The target is a zinc-ribbon domain-containing protein from Lacrimispora, or possibly one domain of it.

Target sequence: MYPEKAAEYSSNNEVTSDTILSTYSPLVEWDCLVCKMSCKGSVKDRVNEEIDCPYCNGREAIRGKTSFKALHSDLMKEWNLGNWLFIDPDDIIENYSDSVWWTCSECQNSYAMSPKKRLYYQKRKKEPCPYCKGLRRKMHHFL

Starting minibinder sequence: SVTKKELLDEIKEIYKPVEEKYPDHDQAKWLYERLMKYILKNPNDIVSPEKAEEMREKIEKFSEIMQIILAQEDARERRRRRRQ

The two are predicted to dock like this:
Amino acid sequence: MYPEKAAEYSSNNEVTSDTILSTYSPLVEWDCLVCKMSCKGSVKDRVNEEIDCPYCNGREAIRGKTSFKALHSDLMKEWNLGNWLFIDPDDIIENYSDSVWWTCSECQNSYAMSPKKRLYYQKRKKEPCPYCKGLRRKMHHFL
Amino acid sequence: SVTKKELLDEIKEIYKPVEEKYPDHDQAKWLYERLMKYILKNPNDIVSPEKAEEMREKIEKFSEIMQIILAQEDARERRRRRRQ
């Protein structure tokens, strides 16, 4: 096993790093030296550089640090209460692409839009609410 | 212990007033359908105590959200009628 990869191999694994072949395919634990988060991945994929630390490469969110909530706390005032049933904004990545619900602070209507798309509108300083843009007539009520 | 059917029936009763009065409320329908699917994914008809506690917490929050939606839609309806 490569020295850098061996340093990230968790001591919690049953099989020690010095006995494992680079083609070992079962999932094992890794401890990232950069972000200190733990993740699972096969030795085969890790050695082949097919799987990096998912937190450092932005595929997973670090609560309180790299999550959508941590990076965009200003948008949480419009985060619809109903989202909390299934979606914690501190568990999703900045570019989360599935639709969530927003409550427009200007008109109080609720609308569906992904966090990724919501950030696109904010970055471009464009109106994200379809009701304020006049694209919808029926009001979706705020929670 | 509790069954999936008992939990699904409870969710249906909570949603019923919203369905009857405001059937086109997109968010309420979305939450209802997603919660029903969540319960149905459980592999056993009898739900383990740990899983049942998790499911009941979601059902309780769903109930709170449905009551808020009802209150908000009722208030909107009253304002609309006064403008007539």

All structures and binding effects described here are computational predictions, with no experimental measurement behind them.

The first design carries p.Glu73Thr, in helix 3 of the binder, where the glutamate makes no steady contact with the target. Predicted affinity is essentially unchanged. Threonine finds no lasting partner either, which probably explains the indifference, and the starting binder remains the incumbent, the best design so far.

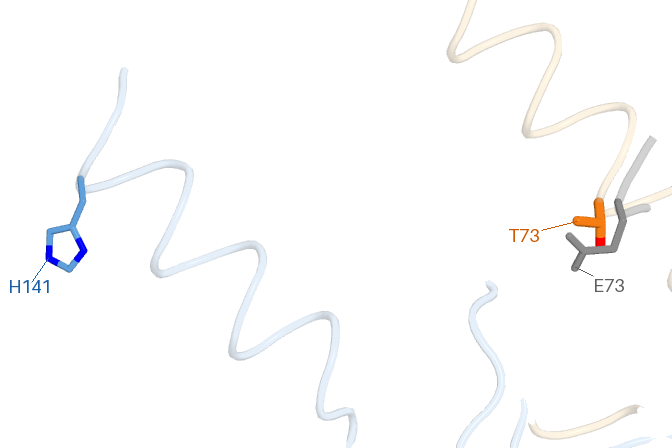
Binder mutation p.Glu73Thr near target His141, with the old side chain in gray, the new one in orange and target residues in blue. Dashes in these pictures mark polar contacts in a single prediction; the description keeps to bonds found in a majority of the models.

In a binder loop, p.Asp24Gln replaces an aspartate that only grazes the target's Lys138. Predicted affinity holds level, so the incumbent stays. Glutamine has no steady target contact, suggesting that the brush between opposite charges contributes little.

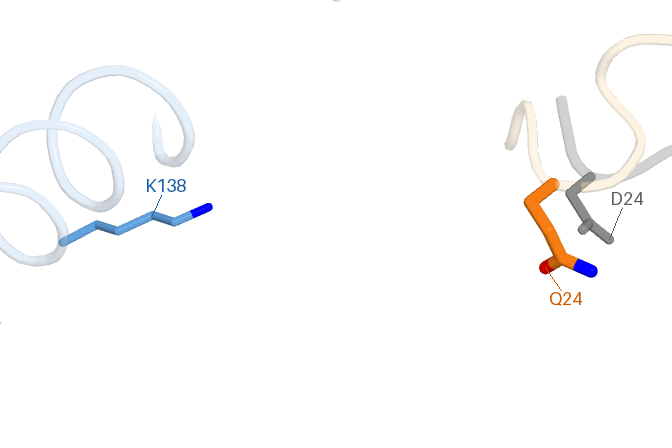
Binder mutation p.Asp24Gln with target Lys138.

Binder Ile68, in helix 3, lightly touches the target's Leu81. With p.Ile68Met, predicted affinity hardly moves and the mutation is dropped. The more flexible methionine reaches target Leu143 as well as Leu81, but both contacts seem too glancing to matter.

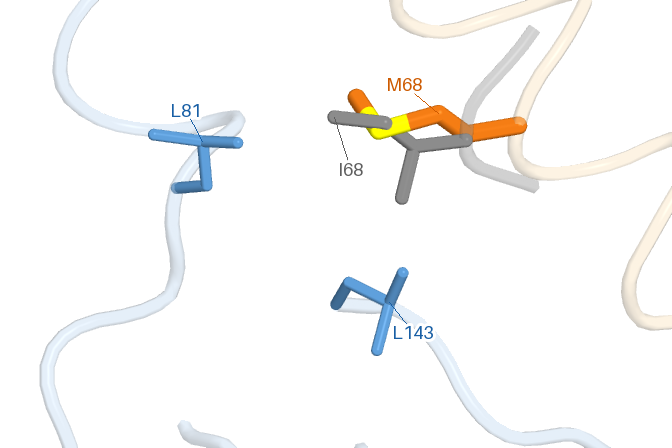
Binder mutation p.Ile68Met with target Leu81 and Leu143.

Further along helix 3, p.Gln72Val replaces a glutamine with no stable partner on the target. The design matches the incumbent in predicted affinity and is set aside. Although the modelled binder shifts its position, valine also stays out of steady contact.

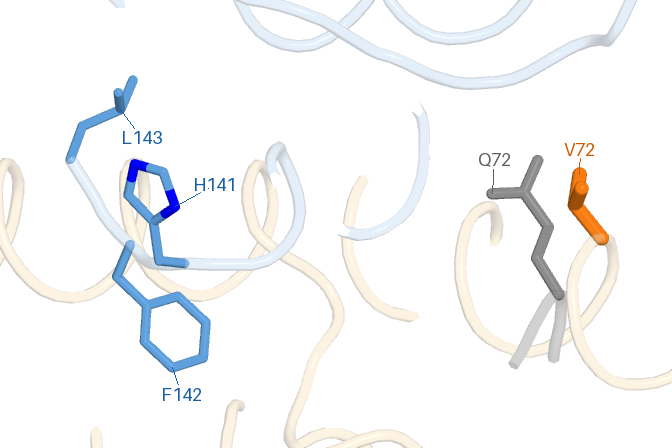
Binder mutation p.Gln72Val with target His141, Phe142 and Leu143.

In helix 2, p.Trp30Asp replaces a binder tryptophan that lies against Trp101, on a strand of the target. Predicted affinity rises sharply, and this design becomes the incumbent. Aspartate still packs against Trp101 and adds a hydrogen bond to it. A tryptophan ring carries an NH donor, so a compact acceptor plausibly suits this spot better than another bulky ring.

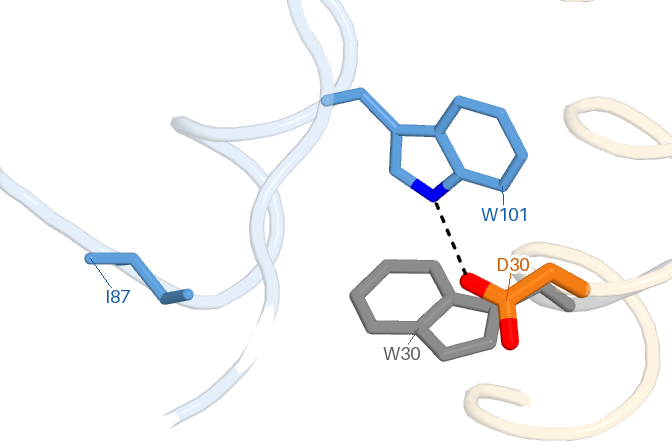
Binder mutation p.Trp30Asp with target Ile87 and Trp101.

A turn earlier in that helix, Asp26 just brushes target Trp101. The mutation p.Asp26Asn lowers predicted affinity and is rejected. Asparagine makes the same faint contact, so the contacts do not explain the drop. Because the residues are nearly identical in shape, the lost negative charge is a possible cause.

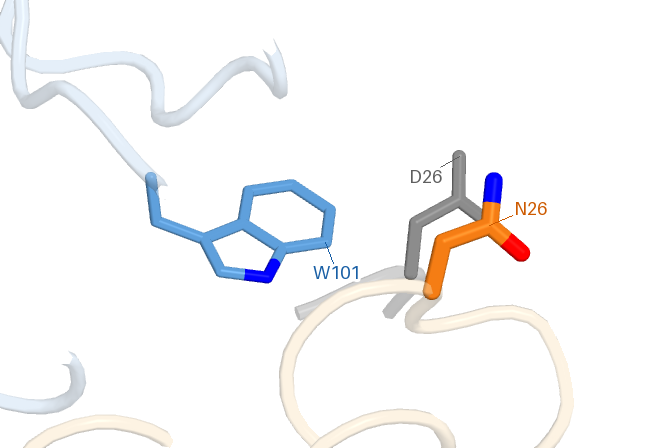
Binder mutation p.Asp26Asn with target Trp101.

The mutation p.Arg34Lys alters a helix 2 arginine that rests on Phe86, in a target helix. Predicted affinity stays about the same, and arginine is retained. Lysine also rests on Phe86, probably because both residues offer an aromatic ring a long hydrocarbon stem ending in a positive charge.

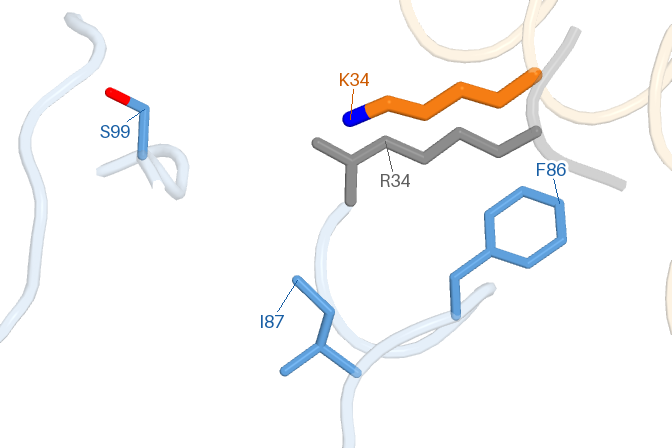
Binder mutation p.Arg34Lys with target Phe86, Ile87 and Ser99.

The same arginine, lying against target Phe86, is replaced in p.Arg34Asp. Predicted affinity falls steeply, leaving the incumbent in place. Aspartate still contacts Phe86, and binder Lys58 and Ile65 gain packing against target Phe86 and Leu81, respectively. Extra contacts therefore need not mean a better design: a short, negative side chain is probably a poor partner for the electron-rich ring.

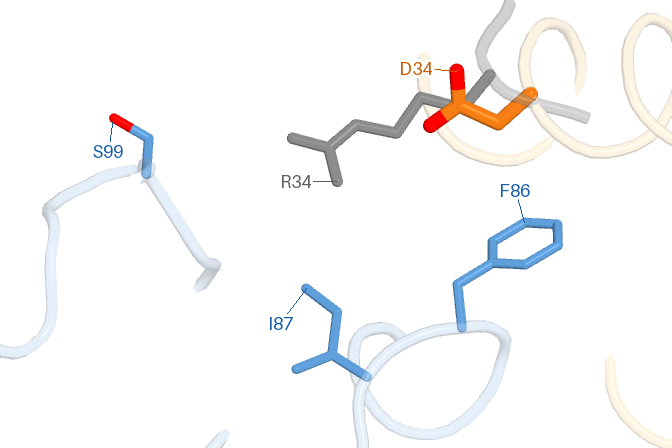
Binder mutation p.Arg34Asp with target Phe86, Ile87 and Ser99.

In the incumbent, Arg76 of helix 3 hydrogen-bonds to the backbone of target Gln108. Introducing p.Arg76Lys has no appreciable effect on predicted affinity, and it is not kept. Lysine preserves the bond and also packs against Gln108, so either long donor appears adequate.

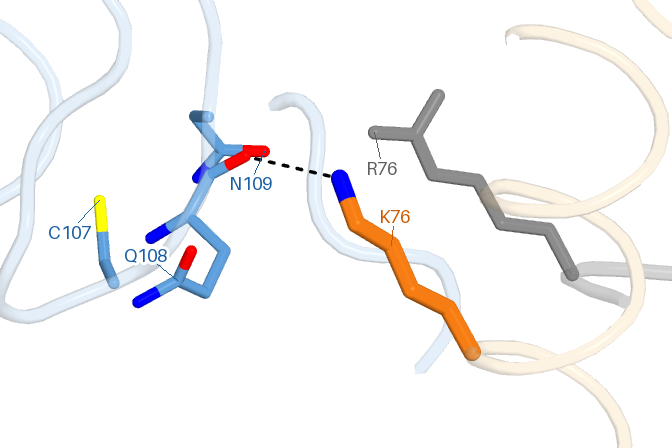
Binder mutation p.Arg76Lys with target Cys107, Gln108 and Asn109.

With p.Arg34Val, the binder arginine that covers target Phe86 gives way to a small, branched residue. There is a large fall in predicted affinity, and the design is discarded. The complex cannot be modelled with confidence, so no new contacts can be described. Together, the variants suggest that this position needs length, positive charge or both.

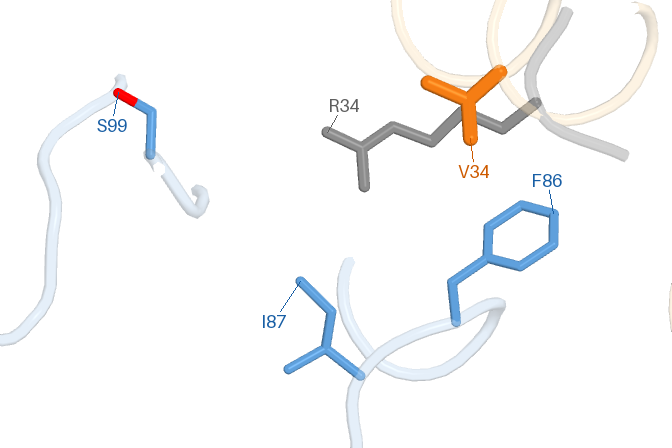
Binder mutation p.Arg34Val with target Phe86, Ile87 and Ser99.

Next, p.Asp30Met replaces the binder aspartate that packs against and hydrogen-bonds to target Trp101. Predicted affinity falls heavily, so aspartate stays. No reliable binding arrangement emerges for this design. Methionine is a poor hydrogen-bond acceptor, and its hydrophobic bulk is apparently no substitute for the carboxylate.

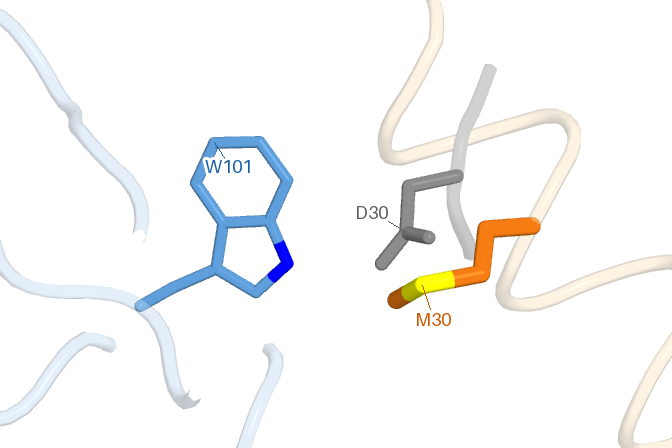
Binder mutation p.Asp30Met with target Trp101.

Leu35, in binder helix 2, also sits against target Phe86. Under p.Leu35Ile, predicted affinity is steady and the incumbent stands. Isoleucine maintains the contact, while binder Lys58 gains one with the same ring. This spot seems to accept either hydrophobic shape.

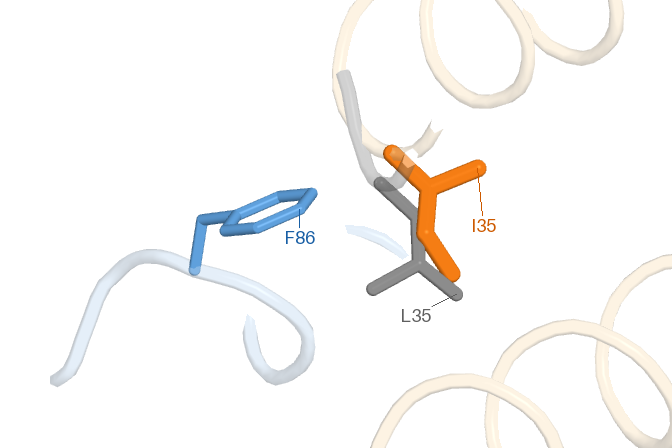
Binder mutation p.Leu35Ile with target Phe86.

Back in helix 3, p.Lys61Leu replaces a lysine that leans on the target's Leu85. Predicted affinity rises, and the mutation joins Asp30 in a new incumbent. Leucine nestles against target Leu81, Trp84 and Leu85, a nonpolar helical surface that likely suits it better than a charged residue. Elsewhere, binder Leu31 now packs on Leu85, and Ile65 on Leu81 and Leu85, while Tyr38 loses its packing on Phe86 and Lys58 its packing on Leu85. The benefit may come partly from this wider resettling.

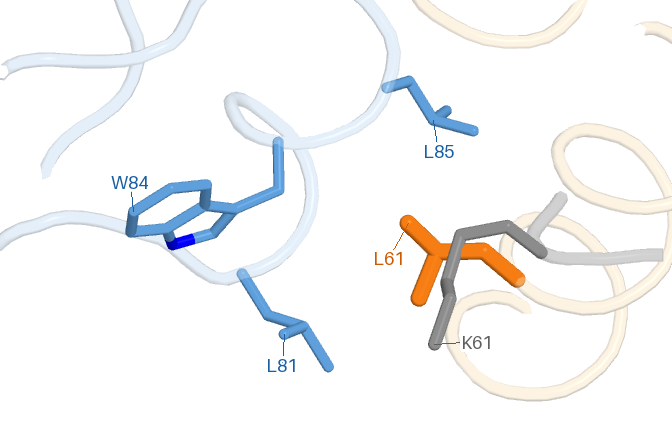
Binder mutation p.Lys61Leu with target Leu81, Trp84 and Leu85.

Gln27, in binder helix 2, hydrogen-bonds to target Asn80 and Ser110 and packs against Trp101. The design with p.Gln27Leu shows a rise in predicted affinity and takes over as the incumbent. Leucine gives up the hydrogen bonds but fits against those same residues. Polar groups must shed water to bond at an interface, so their net gain can be small, and burying a nonpolar side chain beside Trp101 may be worth more.

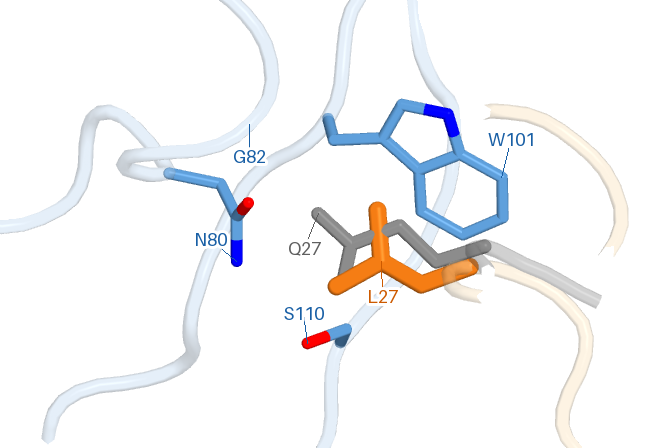
Binder mutation p.Gln27Leu with target Asn80, Gly82, Trp101 and Ser110.

Next door, p.Asp26Glu lengthens the binder residue that skims target Trp101. Predicted affinity neither rises nor falls appreciably, and aspartate is retained. Glutamate forms a salt bridge with target Arg136, and binder Arg80 gains contact with target His140, without evident benefit. Since glutamate is tolerated and asparagine is not, the charge may matter more than the particular partner.

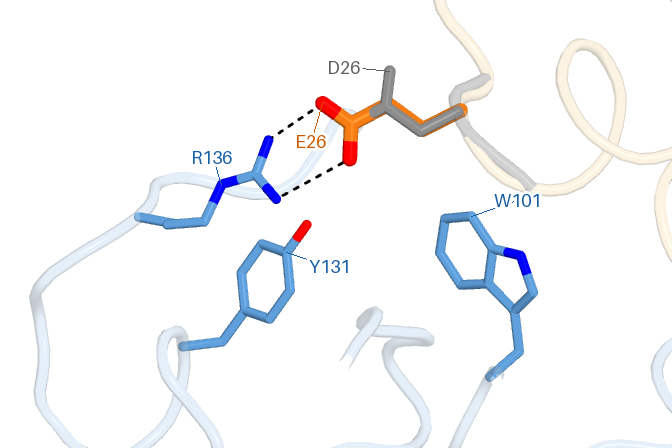
Binder mutation p.Asp26Glu with target Trp101, Tyr131 and Arg136.

The mutation p.Tyr38Arg changes a helix 2 tyrosine that by now makes only marginal contact with target Phe86. Predicted affinity remains comparable, so the incumbent is kept. Arginine packs against Phe86, as does binder Leu31, but further covering a ring already engaged by Arg34 and Leu35 seems to add little.

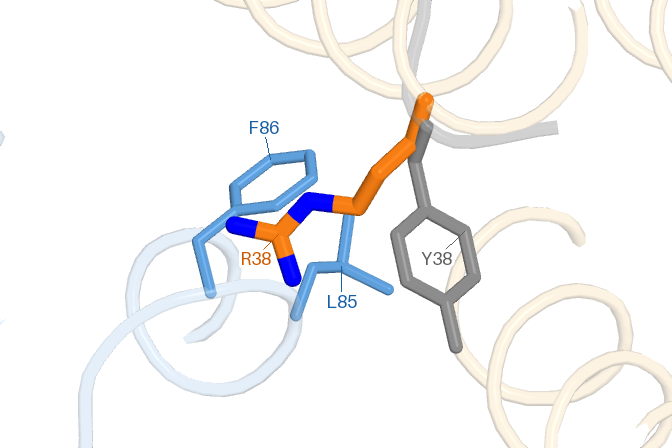
Binder mutation p.Tyr38Arg with target Leu85 and Phe86.

In helix 3, p.Gln72Lys revisits a glutamine that has no lasting target contact. No real change in predicted affinity follows, and glutamine stays. Lysine reaches target Leu143 and the modelled binder moves. With glutamine, valine and lysine faring alike, this position looks peripheral.

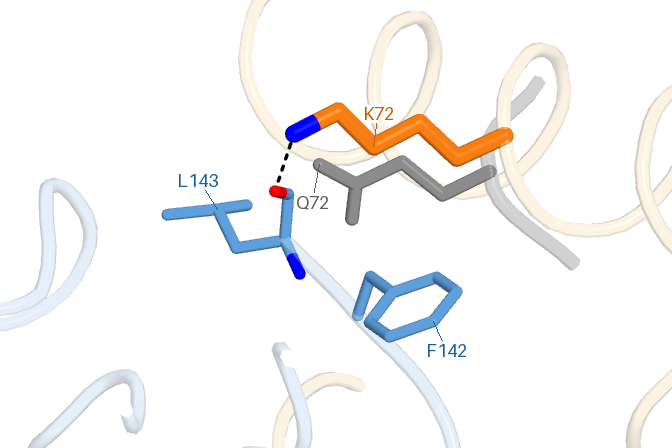
Binder mutation p.Gln72Lys with target Phe142 and Leu143.

The mutation p.Asp30His puts a polar ring in place of the binder aspartate that touches and hydrogen-bonds to target Trp101. Predicted affinity falls, and the incumbent holds. Histidine packs against Trp101 without the hydrogen bond. Binder Tyr38 regains packing on target Phe86, but Leu27 loses Asn80 and Ser110, and Leu61 loses Leu81. Tryptophan, methionine and histidine all trail aspartate here, suggesting that its small size and charged acceptor suit the site.

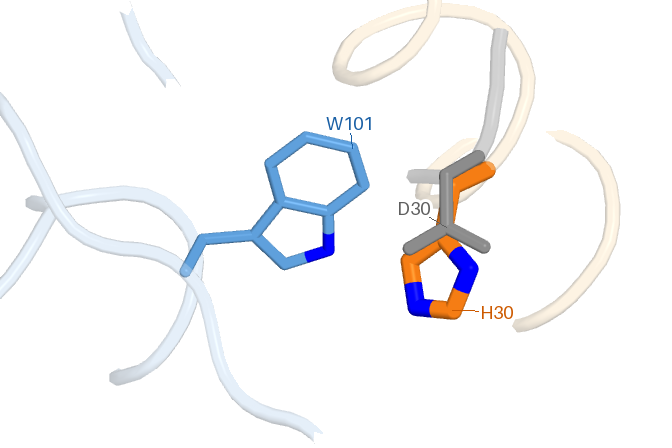
Binder mutation p.Asp30His with target Trp101.

The best design overall combines p.Gln27Leu, p.Trp30Asp and p.Lys61Leu. Its predicted affinity is far above that of the starting binder, and its interface is modelled with confidence.

Final sequence: SVTKKELLDEIKEIYKPVEEKYPDHDLAKDLYERLMKYILKNPNDIVSPEKAEEMREKIELFSEIMQIILAQEDARERRRRRRQ

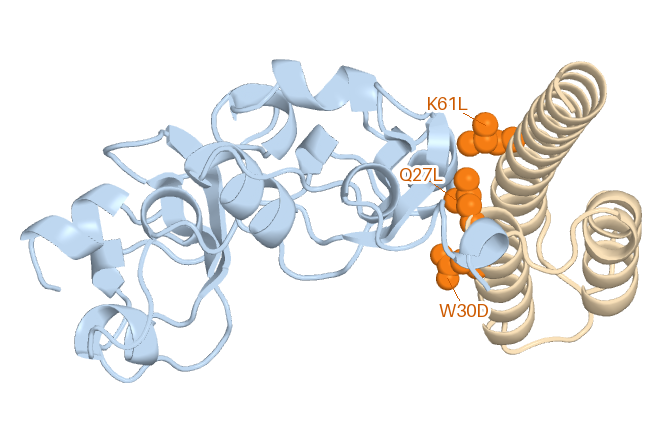
The whole final complex, with the target in pale blue, the binder in pale orange and the side chains that differ from the start as orange spheres.

The predictions favor a binder that engages both the target's Trp101 and its helical patch from Leu81 to Phe86. At Trp101, they favor aspartate at binder position 30 as a compact hydrogen-bond acceptor, leucine at 27 for packing, and a negative charge at 26. Against Phe86, they favor a long, positive side chain at 34, with leucine or isoleucine at 35. Against Leu81, Trp84 and Leu85, they favor leucine at 61. Binder Leu31, Phe62 and Ile65 complete this nonpolar face, and Lys58 hydrogen-bonds to the backbone of target Leu85, though these positions are untested.

The predictions argue against tryptophan, methionine or histidine at binder position 30, short residues such as aspartate or valine at 34, and neutral asparagine at 26. The mutations tried at 24, 38, 68, 72, 73 and 76 make little difference to predicted affinity, even when they add a contact.